Mutating a minibinder against an alpha/beta hydrolase

The target, an alpha/beta hydrolase family protein from Actinomycetes: MADAVVIPGGAFGPAAGLLMYVSLVAERRGVTIHRHSWSQDRPNPFEPAVEGWVRGELTPLLDEVGGTPLLIGKSYGTNAALLAAERCLPAVWLTPLLTAPWVVAALGGATAPFLLVGGTADNLWDGKAARRLSPYVLEVDGANHGMVTPGPLTDSIAVLGQMVVAMEEFLDAIG

The starting design, a 64-residue minibinder: ATEEEIKALIAFIESFIEDMSEFRSAIESSGGNIAKNPEYYEAKLEDLKNEGELLASLAKELLK

Co-folded model of the target and the binder:
């Protein structure tokens, strides 16, 4: 794969937070990173109409990039799962909204491979569903929706390391 | 605190701010009626509470 499209969750855009760590893995492998910034304030992530809005936001960029880019999304950005499935694009979904039935349905209809990353302390994560949906899953015990665990900072830094390793292994598997 | 520890804490803080932004958007789009979708709001609020508590603990660790 030559290109990736990074889809943010929130206010800091696609270059920040957890997305930075997994995007760097792809970038160091020579993947060209294209970052989307939402054009306006986002609609409610727990309404199915969000999928149409996300399609409208991302379609111009995806058409410009062409080919089969890797999608990398976090939280709100996982509402792009239907678009990925429709275009047969591989994907990485960080802290996906697995309590949203349309997200689960979109992932269930995907034929390209995808990685799911989440924590057992994340109330929007469903580990049983994740393992049913993909052979590529990193579930981190005790990690919340920010992928932070109880205890010292070094334990949470180790989670970032696990995410990097899972991303490396995923890219190796699909490469 | 090491450069790596500072960068990691910043990344975790950015994730929390993103999650707050998502919650704000959900409230705004609800028309102010949070009770309409109690399961989503309850789950998101509990996640935000846990994120804030753990981040406070991590920040205190580095302020010493």

The binder lays two helices across the site. There the target offers a largely hydrophobic patch (L18, V148, L153, I157, L160), a glycine-rich loop from G9 to G17, polar groups around K74, N123 and H145, and a loop from R42 to E47.

Every structure and outcome here is predicted by a model, and none has been tested by experiment. Each round mutates the best design so far, beginning with the starting design.

1. Binder F12, in the first helix, rests against target L18, V148, S156 and L160. Is the F12M variant a weaker or stronger partner? Prediction: Much weaker, it appears. No reliable bound arrangement emerges, but a flexible methionine may fill this hydrophobic patch less well than a flat ring.

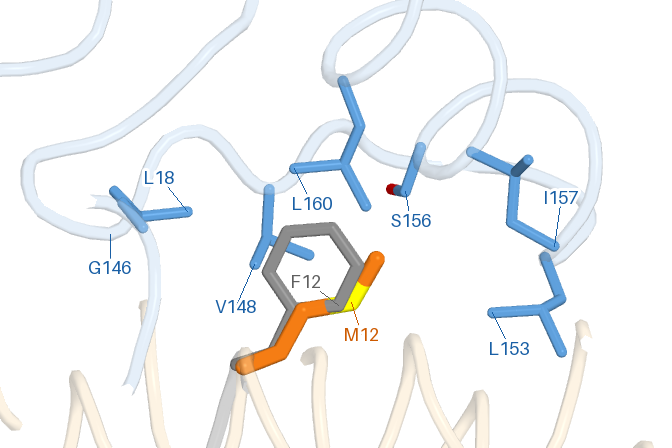
F12M near target L18, V148 and L160, with the old side chain gray, the new one orange and target residues blue. These views use one predicted model apiece and draw its polar contacts as dashes; the text follows the consensus of the predictions, so the two can differ.

2. Binder F12 occupies that patch, while E22 touches target G9 and Y76 and hydrogen-bonds to target S75 and the Y76 backbone. Does F12Y/E22I raise binding? Prediction: It doesn't; it lowers it sharply. The variant cannot be placed with confidence. Burying a hydroxyl and removing the glutamate's hydrogen bonds are both plausible costs.

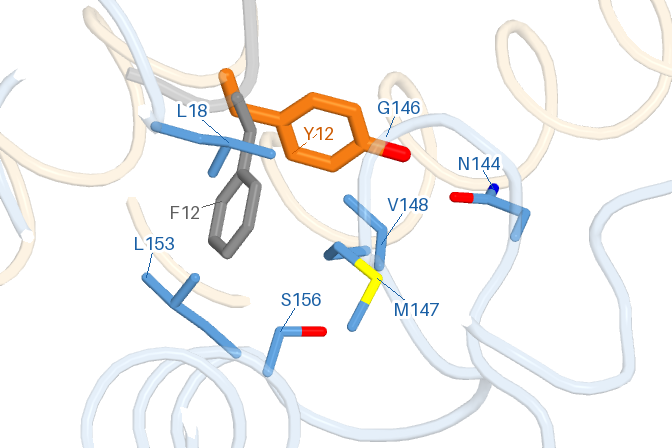
F12Y laid onto the earlier design's pose, near target L18, V148 and S156.

3. Binder E14 touches target F12 and bonds to the target G17 backbone, and binder E22 bonds to target S75 and Y76. Does E14A/E22W improve binding? Prediction: No, it is a regression. Alanine only grazes target A16 and G17, while tryptophan lies against target P45 and Y76. The added bulk probably fails to repay the lost hydrogen bonds.

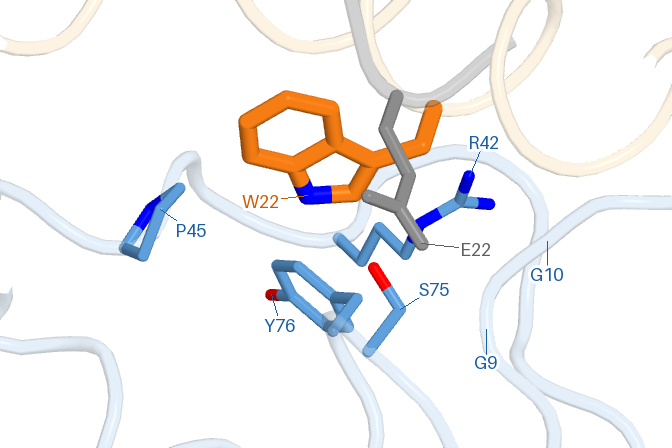
E22W with target P45, S75 and Y76.

4. Binder A11 sits against target G17. What is the impact of A11H on binding strength? Prediction: It is essentially unaffected. Histidine also reaches target M20 and Y21, so touching more surface need not bring a gain. The mutation is not kept.

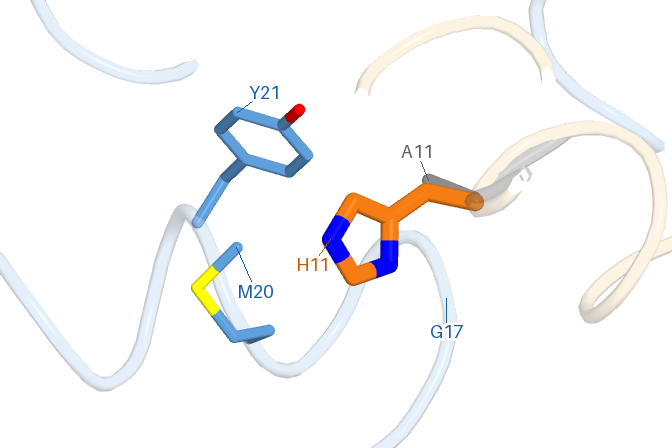
A11H with target G17, M20 and Y21.

5. Binder A11 meets target G17, and binder L58, in the second helix, meets target L153. Would A11V/L58F be an affinity-maturing change? Prediction: Yes, it matures affinity. Valine stays on target G17, while phenylalanine spans target V148, L153 and S156. Fuller coverage of the hydrophobic patch may help, though neither mutation is tested alone. Both are carried forward.

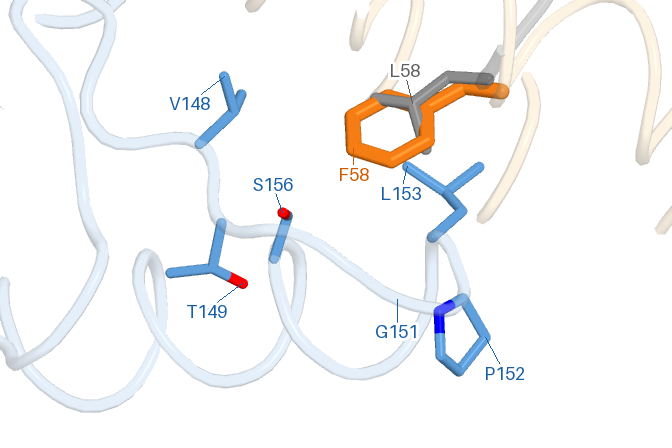
L58F with target V148, L153 and S156.

6. Binder S29 touches target P43 and hydrogen-bonds to the target N44 backbone. Is the S29A variant a weaker or stronger partner? Prediction: Stronger, it appears. Alanine only brushes this loop, while binder K36 gains a salt bridge to target E47. Alanine's preference for helices, or a small shift against the loop, may outweigh the lost bond. S29A is kept.

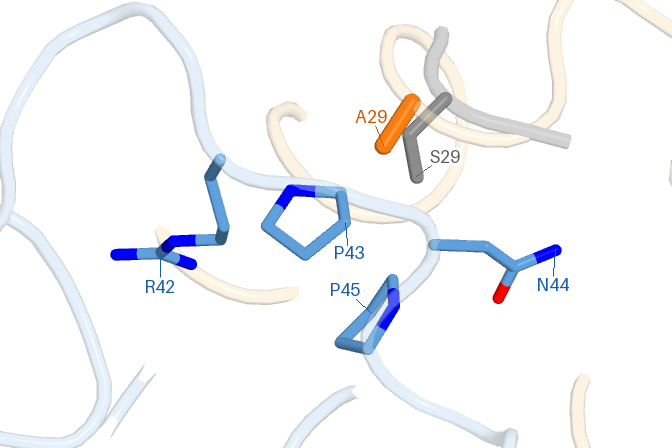
S29A beside the target loop from R42 to P45.

7. Binder V11 contacts target G17, binder Y40 contacts target F46 and L124, and binder E51 contacts target H145 and G146. Does V11E/Y40I/E51R raise binding? Prediction: It doesn't; binding falls steeply. The glutamate now meets target Y21, isoleucine keeps only target F46, and arginine moves to target N144. Two hydrogen bonds to the glycine-rich loop also vanish, suggesting a broadly disturbed fit.

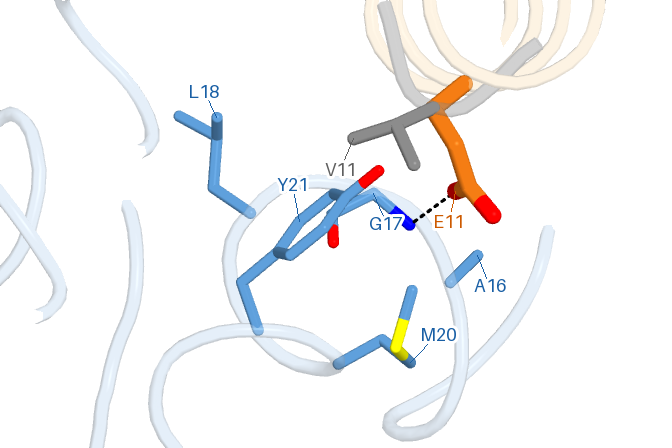
V11E with target G17, M20 and Y21.

8. Binder S21, N50 and E61 hydrogen-bond to the target's A11 backbone, N144 and L153 backbone, respectively. Does S21H/N50R/E61Y improve binding? Prediction: No, it is a large regression. No dependable complex emerges. Three hydrogen-bonding residues become bulkier at once, and any of them might no longer fit.

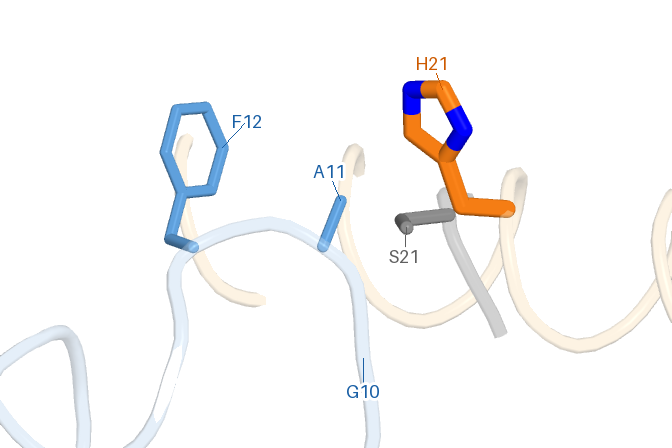
S21H with target G10, A11 and F12.

9. Binder E18 bonds to the backbone of target G9 and G10, and binder A26 touches target P45. How does E18N/A26L affect binding strength? Prediction: It decreases greatly. The binder's placement becomes uncertain. A neutral amide may suit the loop less well than a carboxylate, or leucine may crowd the proline.

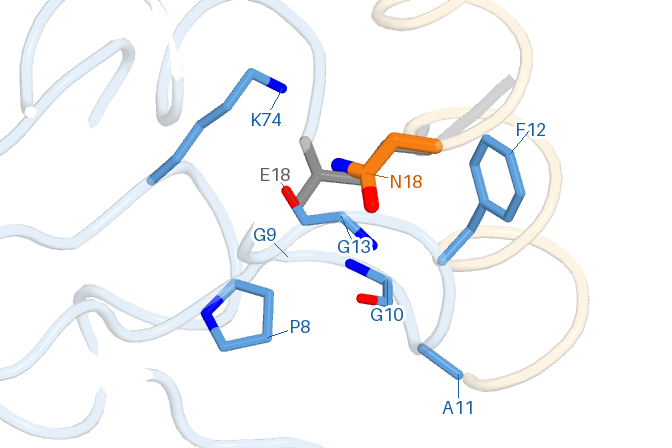
E18N laid onto the earlier design's pose, near target G9, G10 and K74.

10. Binder I17 leans on target F12, binder S25 grazes target R42, and binder L62 meets target L153. Would I17V/S25V/L62R mature affinity? Prediction: No, it erodes affinity severely. The valines contact target F12 and R42, but arginine scarcely reaches target L153, and backbone bonds to target G9 and A11 disappear. Putting a charge beside the hydrophobic patch is one possible cause.

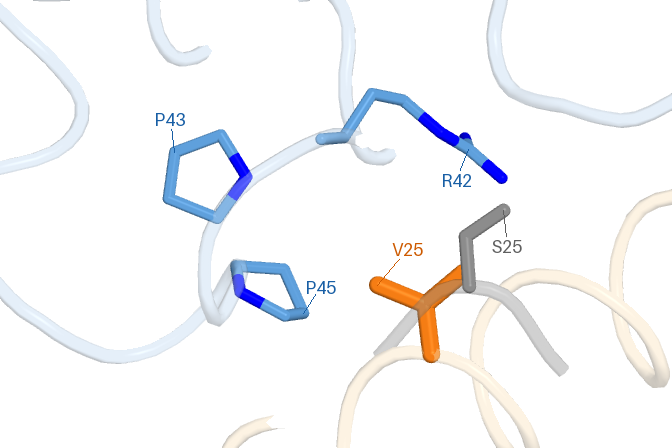
S25V with target R42, P43 and P45.

11. Binder A43, in the second helix, lies just within reach of target N123 and L124. Is the A43N variant a weaker or stronger partner? Prediction: Weaker, it appears. Asparagine settles against target N123, and the bridge from binder K36 to target E47 is lost. The local contacts do not explain the decline.

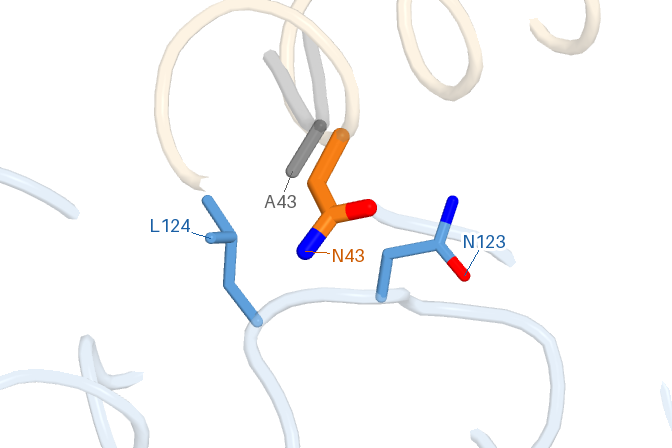
A43N with target N123 and L124.

12. Binder E18 bonds to target G9 and G10, binder N50 bonds to target N144, and binder L54 covers target V148, T149 and P150. Does E18D/N50D/L54I raise binding? Prediction: It does. Binder D18 bonds to the backbone of target G10, F12 and G13, while binder D50 and I54 keep the same partners. Binder S15 gains a bond to the target L18 backbone. The shorter acid may nest better among the loop's amides, though its contribution is not isolated. All three mutations are kept.

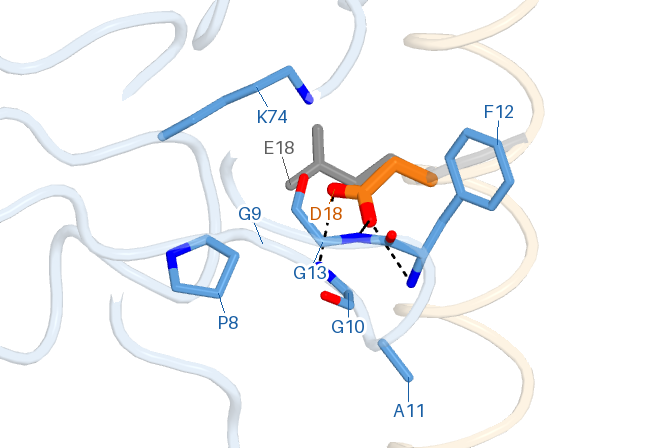
E18D with target G10, F12 and G13.

13. Binder E14 contacts target F12, A16 and G17. Binder D47 bonds to target N123 near the like-charged target D122, and binder E51 touches target H145 and G146. Does E14Q/D47N/E51Q improve binding? Prediction: No, it is a regression. Binder N47 bonds to target D122 but loses the side-chain bond to target N123. Binder Q14 leaves target F12, and Q51 keeps the old contacts. Any relief of repulsion seems outweighed by the losses.

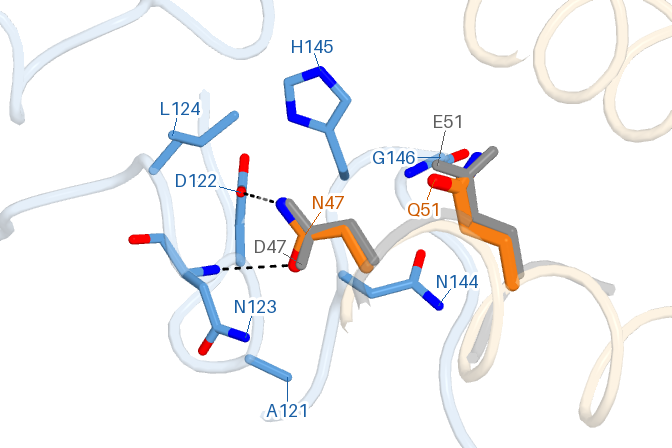
D47N/E51Q with target D122, N123, H145 and G146.

14. Binder F12 contacts target V148, S156 and L160, binder I17 meets target F12, and binder A43 grazes target N123 and L124. What does F12L/I17L/A43T do to binding strength? Prediction: It decreases sharply. Binder L12 retains only target V148, while binder L17 and T43 touch target F12 and N123, respectively. Loss of the ring is a likely contributor, as in round 1.

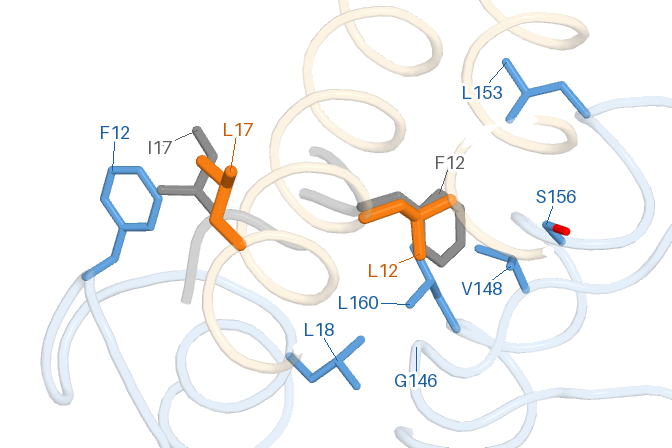
F12L/I17L with target F12, V148, S156 and L160.

15. Binder E5 touches target L153, binder I17 touches target F12, and binder D47 bonds to target N123 beside D122. Would E5Q/I17K/D47N mature affinity? Prediction: No, affinity stays about flat. Glutamine keeps its contact, lysine finds no lasting partner, and asparagine bonds to both target D122 and N123. Gains and losses may cancel, and the variant is not kept.

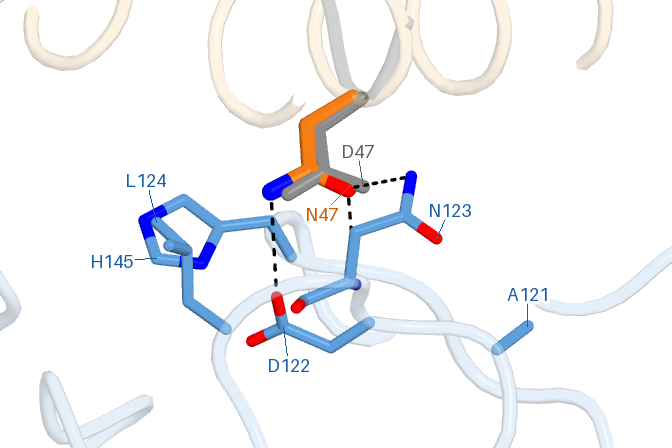
D47N with target D122, N123 and H145.

16. Binder I17 lies against the ring of target F12. Does I17K alone make a weaker or stronger partner? Prediction: Weaker, it appears. Lysine again makes no steady contact, and binder E14 loses its hold on target F12 and G17. A hydrophobic side chain seems useful here, which suggests that E5Q and D47N, singly or together, offset its loss in round 15.

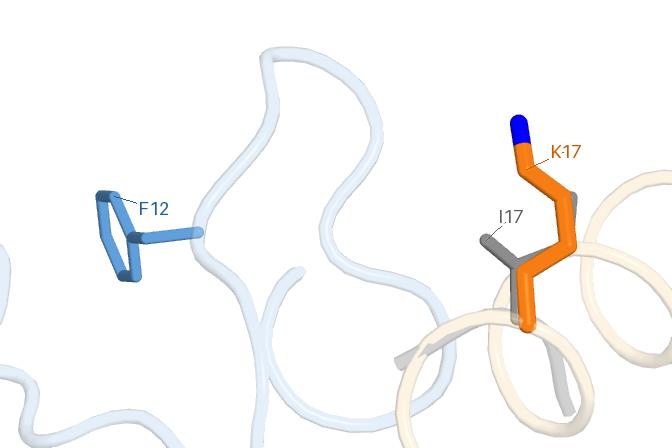
I17K beside target F12.

17. Binder F12 contacts target V148, S156 and L160, binder E14 bonds to the target G17 backbone, and binder E46 skims target N123. Does F12L/E14Y/E46I raise binding? Prediction: It doesn't; it lowers it greatly. Leucine misses target S156, tyrosine only brushes target G17, and isoleucine stays peripheral. Losing the ring at position 12 and the glutamate's hydrogen bond may both matter.

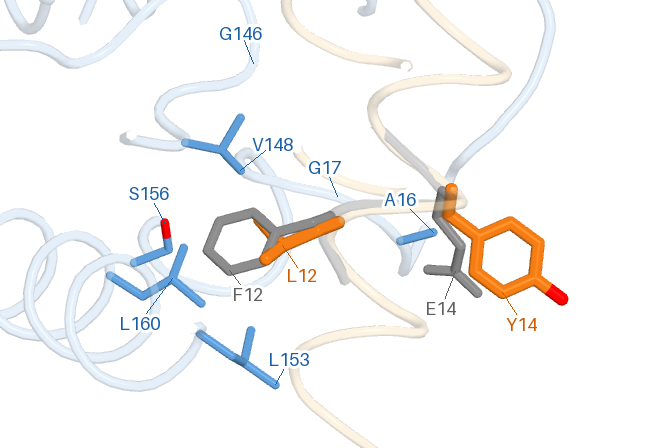
F12L/E14Y with target G17, V148, S156 and L160.

The best design overall comes from round 12. It carries A11V/E18D/S29A/N50D/L54I/L58F and is predicted to bind far better than the starting design.

Its sequence: ATEEEIKALIVFIESFIDDMSEFRSAIEASGGNIAKNPEYYEAKLEDLKDEGEILASFAKELLK

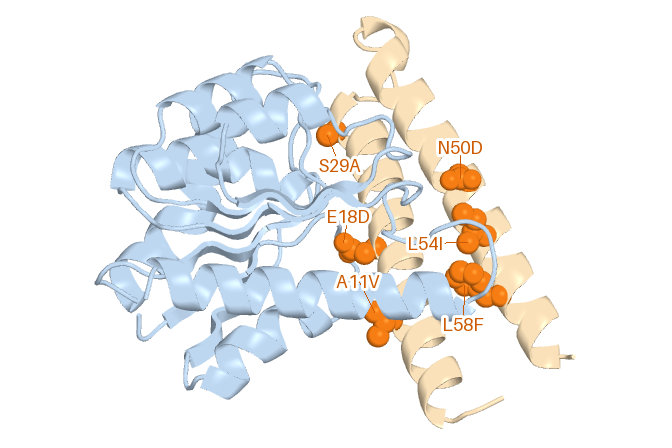
The final complex, with the target pale blue, the binder pale orange and side chains that differ from the start as orange spheres.

The predictions favor a binder that covers the target's hydrophobic patch with F12, supported by nonpolar side chains at binder positions 54, 58 and 62. Phenylalanine at 58 and isoleucine at 54 each arrive within a favorable combination. Binder position 17 is best kept hydrophobic against target F12, and position 29 does better with alanine than serine.

On the polar side, the predictions favor acids that hydrogen-bond to the target backbone: binder E14 and D18 at the glycine-rich loop, and binder E22 at target Y76. The evidence for these comes only from combined mutations, and the salt bridge from binder D19 to target K74 is never varied. The clearest things to avoid are replacing binder F12, putting lysine at 17 and putting asparagine at 43. Combinations that trade hydrogen-bonding side chains for bulkier ones are also predicted to weaken binding.